# Redesigning a minibinder against a small ubiquitin-related modifier

The target was the small ubiquitin-related modifier (SUMO) from Panagrolaimidae.

Target sequence: MSDNEQQQNNAEGGGGGNQAQDYIKLKVVGQDSNEVHFRVKYGTSMAKLKKSYAERTGVNINSLRFLFDGRRIGDEDTPKTLEMEEDDVIEVYQEQLGGN

Starting binder sequence: QDIYALMEEFAAAVEAEGPPNNVDISLYSIFDDEDPDVEVVPPPDMEPRYRRLYNYYRRRARPLVRRYRHTRRFRRARRRLRRRLHRRLRQ

Co-folded model of the target and the binder:
């Protein structure tokens, strides 16, 4: 009785591209060397990520703004709608107070 | 094994390893009840000694956290643990 290894991915070395794309790893970096790595479902509201970051770092979520590619991340954005990829970086800055 | 003994064991293990090269917030999250859709994970370059601690204690903590997460005793113990680790890991 012999086992056969059949199908192989293409020769160009492209990734398998399957269930691993249900989650991606994101790096969230603050201004004080705070760097938090998340494993996030692709369809998950970014509000959940913001909340988790604020809790882990001990900072009020309302004092923070989160940017991806220079664009502010809204609570209803998802990694999918933002077209994020594995190892993408989110930058966190102190929310500027004042000014209407 | 109860969760409070596990917390104490973990804190002692972290203190025995000495200061890390970099503060890693994932060690603070070992006893958190995290949303499965958004989970804090160790960075890929975490020092092996701390990665081993993280893997060992997170695996054992997760089912216990689910069991105790709603009790005041657990929440107080977790706050105390975070403060203890914060002083150690920041130095």
């Amino acid at each position: 009785m012999s086992d056969n290894e059949q199908q192989q991915n293409n020769a160009e070395g492209g990734g398998g591209g399957n269930q691993a794309q249900d989650y991606i790893k994101l790096k969230v970096v603050g201004q004080d060397s705070n760097e938090v790595h998340f494993r996030v479902k692709y369809g998950t509201s970014m509000a959940k990520l913001k909340k988790s970051y604020a809790e882990r770092t001990g900072v009020n979520i309302n004092s923070l703004r989160f940017l991806f590619d220079g664009r502010r991340i809204g609570d209803e954005d998802t990694p999918k709608t933002l077209e994020m990829e594995e190892d993408d970086v989110i930058e966190v800055y102190q929310e500027q107070l004042g000014g209407n | 094994q109860d969760i409070y003994a596990l917390m104490e064991e973990f804190a002692a293990a972290v203190e025995a390893e000495g200061p890390p090269n970099n503060v890693d917030i994932s060690l603070y999250s070992i006893f958190d009840d995290e949303d499965p859709d958004v989970e804090v994970v160790p960075p890929p370059d975490m020092e092996p000694r701390y990665r081993r601690l993280y893997n060992y204690y997170r695996r054992r903590a997760r089912p216990l956290v689910r069991r105790y997460r709603h009790t005041r005793r657990f929440r107080r113990a977790r706050r105390r643990l975070r403060r203890r680790l914060h002083r150690r890991l920041r130095q």

All structures and outcomes here were predicted by a model, and none was measured in an experiment.

1. D37E+V40E ranked far lower than the starting binder, the first incumbent. Binder D37, in a loop, had formed salt bridges with target K41 and K48, while binder V40, on the adjoining strand, had rested against target V36, F38 and R56. The model could not place the variant reliably. Putting a charge on that largely hydrophobic patch was a plausible cause, though the longer acid at 37 may have contributed.

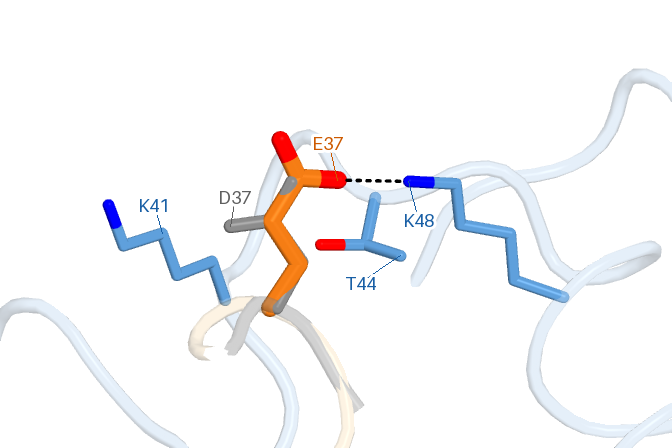
D37E beside target K41, T44 and K48, with the old side chain in gray, the new one in orange and target residues in blue. Here and below, any dashes link polar atoms that lie close in one sampled model; a bond that most other predictions lack is treated as absent in the text.

2. With P36G+P44Y, predicted binding was reduced. Both binder prolines sat in loops flanking the strand, P36 grazing target Y23 and P44 grazing target H37. No dependable complex emerged for the variant. Proline restricts the backbone, so these changes may have loosened the segment presented to the target.

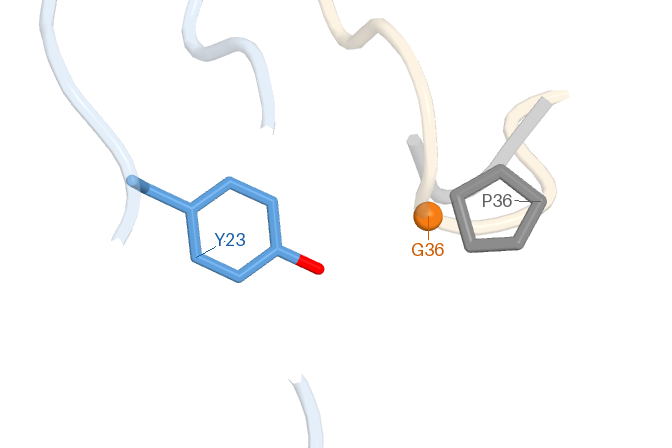
P36G shown with target Y23.

3. P44Y alone also ranked lower. The tyrosine exchanged the proline's faint contact with target H37 for an equally faint one with target K25. The aromatic ring apparently found nothing to compensate for the lost rigidity.

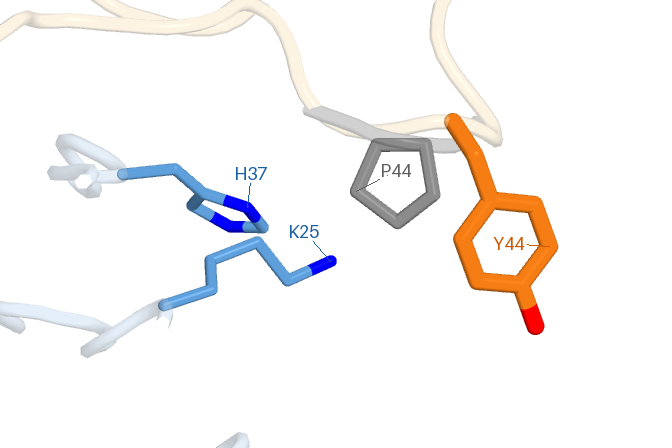
P44Y with target K25 and H37.

4. V38I+L85Q ranked far higher and became the incumbent. On the binder's strand, I38 kept valine's contacts with target F38, K48 and L49 and also reached target V40, suggesting that its extra carbon better filled the groove between the target's strand and helix. In the binder's C-terminal helix, Q85 brushed target R56, where leucine had made no lasting contact, and neighboring H86 gained hydrogen bonds to the backbone of target E55 and R56. Binder D37 added a backbone hydrogen bond to target T44, although it lost some packing against target K41, as did binder D32 against target R56. This comparison could not divide the credit between the changes.

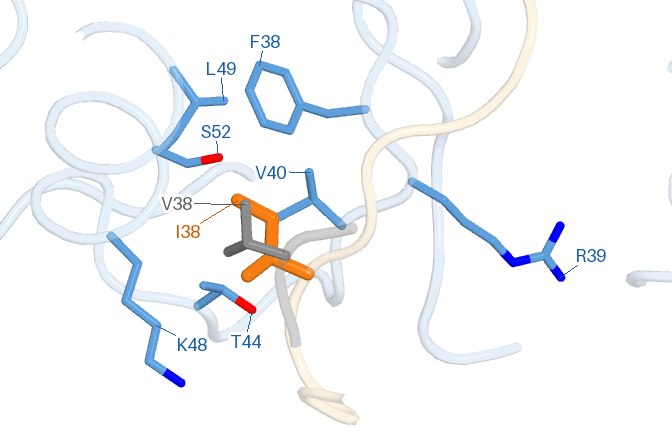
V38I among target F38, R39, V40, T44, K48, L49 and S52.

5. S26A+Q85L made the binder far less likely to bind, by the model. Binder position 26, in the second helix, had no persistent target contact as either residue. Restoring leucine at 85 removed the light touch on target R56, and binder H86 lost its hydrogen bonds to the backbone of target E55, R56 and G58. The C-terminal helix seemed to have lost its hold.

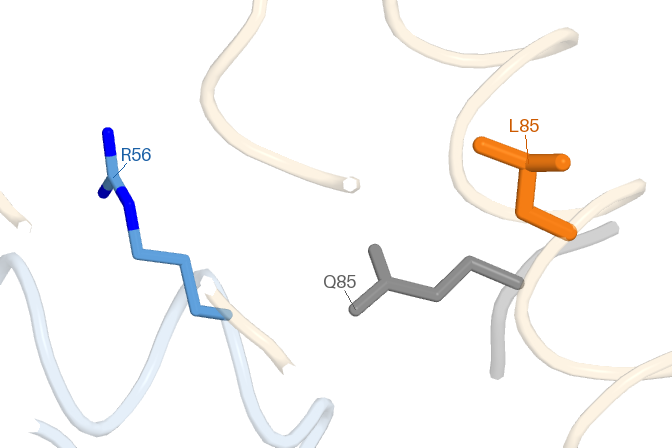
Q85L next to target R56.

6. For D32G+D35E, predicted binding was greatly reduced. These binder loop aspartates had formed salt bridges, D32 with target R56 and D35 with target K48. Glycine made no lasting contact, and glutamate, despite keeping the charge, only skimmed target Y23 and K41. Binder I25 also came away from target V36 and R56, and binder H86 lost its bond to target E55. The loop probably needed its acids precisely placed, though neither change was tested alone.

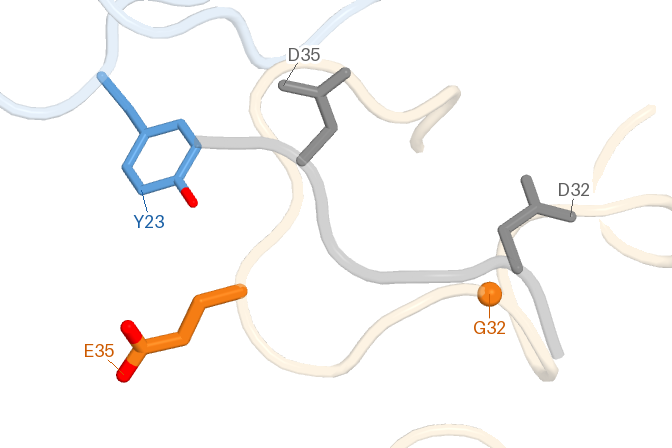
D35E and D32G with target Y23, the old binder overlaid on the new pose.

7. Y57F left predicted binding essentially unchanged, and the incumbent stayed. Neither ring at this position in the binder's third helix engaged the target, so removing the hydroxyl apparently mattered little. Binder H86 lost its hydrogen bond to the backbone of target G58 with no evident penalty.

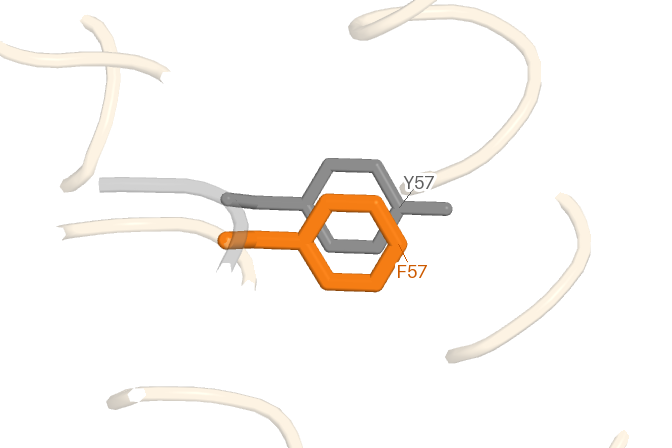
Y57F, with no target residue near enough to draw.

8. P36Y+I38N ranked far lower. In the incumbent, the backbone of binder P36 hydrogen-bonded to target Y23, and binder I38 filled the groove at target F38, V40, K48 and L49. The variant's placement was too uncertain to read contacts from. A polar amide is a poor match for a greasy groove, but losing the loop's proline could also have hurt.

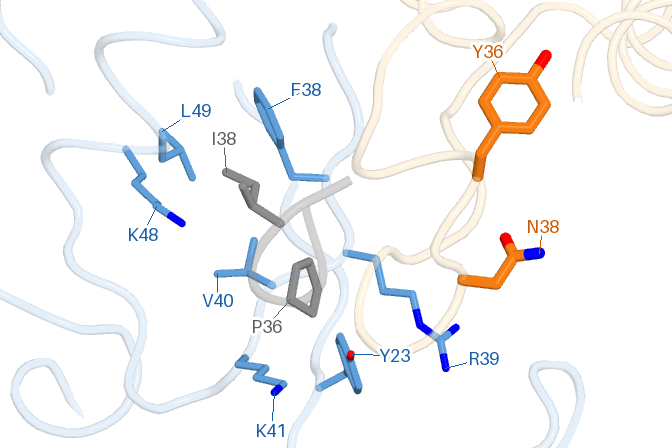
I38N and P36Y overlaid on the earlier design's pose, with target Y23, F38, R39, V40, K41, K48 and L49.

9. I25E reduced predicted binding. Isoleucine, in the binder's second helix, had leaned on target V36 and R56. Glutamate kept both neighbors and added a hydrogen bond to target N34. Farther away, however, binder R82 lost its salt bridge with target E55, and binder H86 its bonds to the backbone of target E55 and R56. A charge beside the hydrophobic target V36 may have shifted the binder, costing more than the new bond returned.

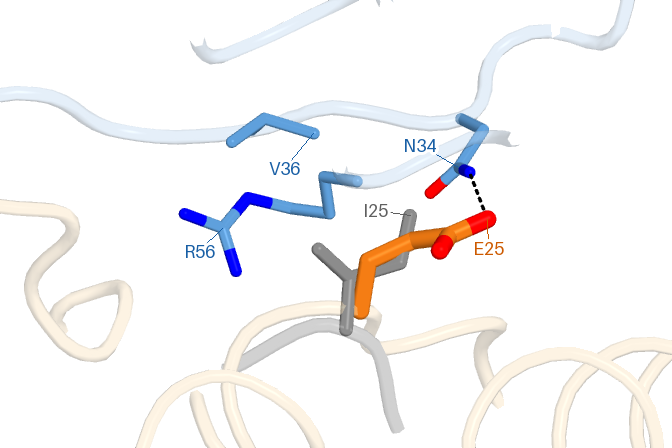
I25E with target N34, V36 and R56, the old binder overlaid on the new pose.

10. P19V+H86R ranked about level with the incumbent and was not kept. Binder position 19, in a loop, stayed clear of the target. Arginine at 86 preserved histidine's hydrogen bond to the backbone of target E55 and its contact with target G58, but not the hydrogen bonds to target R56 and G58. Another donor could apparently serve at this end of the target's helix.

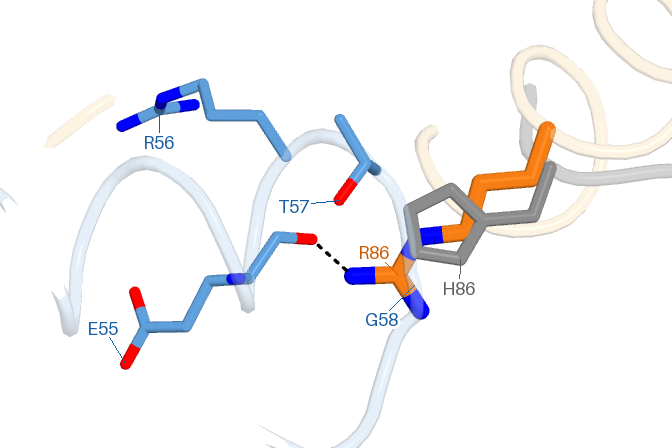
H86R beside target E55, R56, T57 and G58.

11. By the model, D35E+I38A was far less likely to bind. It altered both the binder's salt bridge to target K48 and its hydrophobic anchor at target F38, V40 and L49, and the model settled on no reliable arrangement. Alanine would leave much of the groove empty, but D35E had also been part of design 6, so either change could have been responsible.

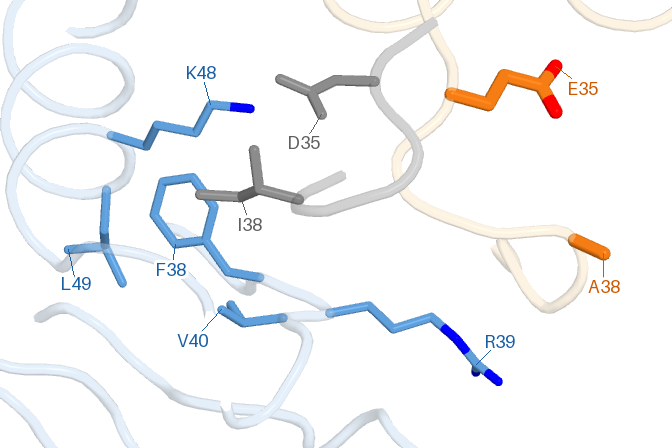
I38A and D35E overlaid on the earlier design's pose, with target F38, R39, V40, K48 and L49.

12. Predicted binding fell sharply with P43I+R82P. Isoleucine lay against target H37, just as the binder's loop proline had. Proline at 82 removed the salt bridge with target E55, and binder H86 lost its bonds to the backbone of target E55, R56 and G58. Proline disrupts helices, so a distorted C-terminal helix was a reasonable explanation, without ruling out a cost from P43I.

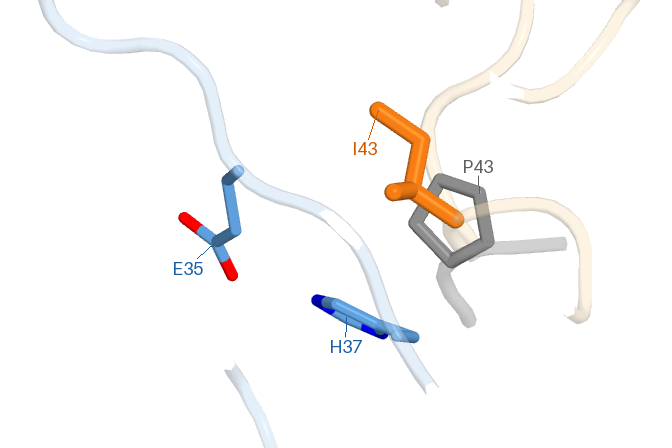
P43I with target E35 and H37.

13. S29Q+P43T ranked far below the incumbent. In the binder's second helix, glutamine turned serine's marginal contact with target R56 into packing and a hydrogen bond, while threonine at 43 maintained contact with target H37. Yet binder R82 lost its salt bridge with target E55, and binder H86 its bonds to target E55 and G58. Glutamine may have crowded the C-terminal helix, or the loop may have needed its proline, which design 12 also lacked.

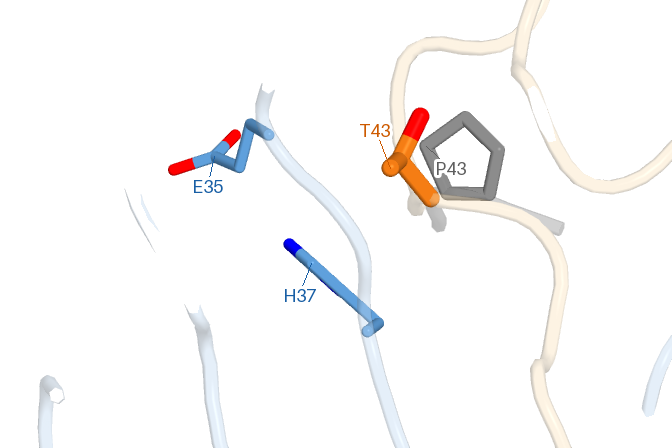
P43T with target E35 and H37, the old binder overlaid on the new pose.

14. V41A greatly reduced predicted binding. Just past the binder's strand, alanine retained valine's backbone pairing and packing with target H37, so the contacts did not explain the drop. Valine's branched side chain covers more surface and favors an extended backbone, and either property might have mattered.

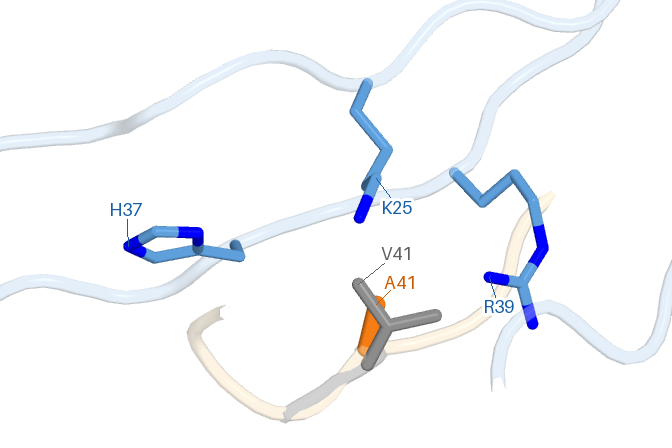
V41A with target K25, H37 and R39, the old binder overlaid on the new pose.

15. S26A alone improved predicted binding and became the incumbent. Binder position 26 still made no lasting target contact, but nearby, binder N21 gained a hydrogen bond to target N34 and binder N22 settled against target E35. Binder H86 gave up its bond to target G58. Alanine favors helices more than serine does and may have steadied the second helix. Because this design differed from design 5 only in keeping Q85, it also pointed to Q85L as the cause of that earlier drop.

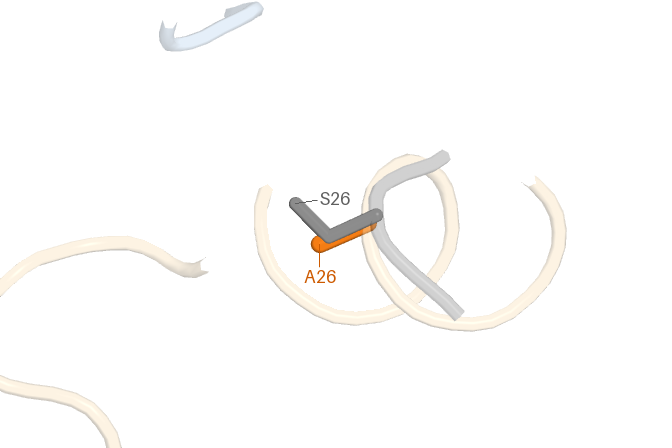
S26A, with no target residue close enough to show.

16. I38W ranked lower than the incumbent. Like isoleucine, the binder's tryptophan contacted target F38, V40 and K48, but it lost target L49 and met target S52 instead. The broad ring was probably too bulky to sit as well in the groove.

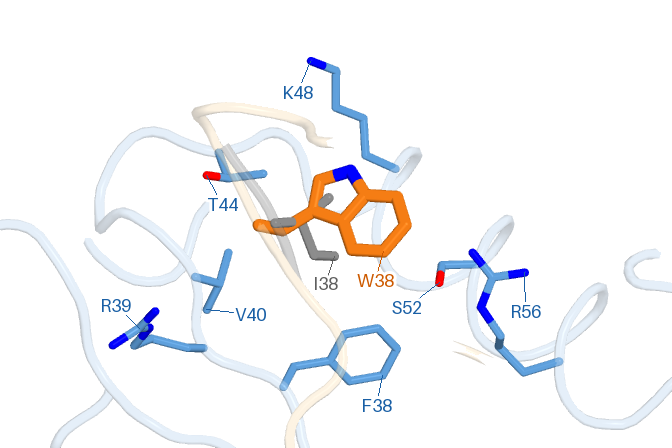
I38W among target F38, R39, V40, T44, K48, S52 and R56.

The best overall was design 15, carrying S26A+V38I+L85Q. It ranked far higher than the starting binder, and the model was confident in its interface.

Final binder sequence: QDIYALMEEFAAAVEAEGPPNNVDIALYSIFDDEDPDIEVVPPPDMEPRYRRLYNYYRRRARPLVRRYRHTRRFRRARRRLRRRQHRRLRQ

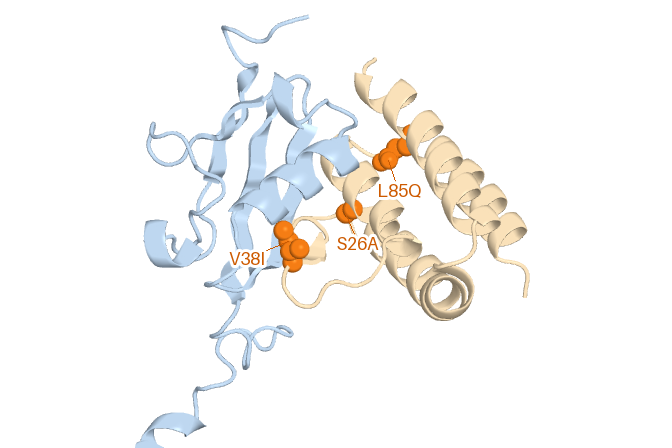
The whole final complex, with the target in pale blue, the binder in pale orange and side chains that differ from the start as orange spheres.

The predictions favored a binder that lay along the target's exposed strand, with binder D37, E39 and V41 pairing backbone to backbone with target K41, R39 and H37. Medium-sized, branched hydrophobic side chains suited this core: binder I38 in the groove at target F38, V40 and L49, binder V40 over target V36 and F38, and binder V41 against target H37. Acids surrounded it, with binder D32 meeting target R56, D35 meeting target K48, D37 meeting target K41 and K48, and E39 meeting target R39.

The model also favored support from the binder's helices. In the second, it preferred hydrophobic I25 against target V36 and R56, with alanine beside it at 26. In the C-terminal helix, it preferred glutamine to leucine at 85, and binder H86 hydrogen-bonded to the backbone of target E55 and R56. The bond to target E55 vanished in several lower-ranked designs, whereas the one to target G58 appeared dispensable.

The clearest changes to avoid, each predicted to hurt on its own, were an acid at binder position 25, tryptophan at 38, alanine at 41 and tyrosine at 44. Evidence from paired changes also argued, less firmly, against polar or tiny residues at 38, charge at 40, altering the loop aspartates, replacing P36 or P43, and putting proline in the C-terminal helix.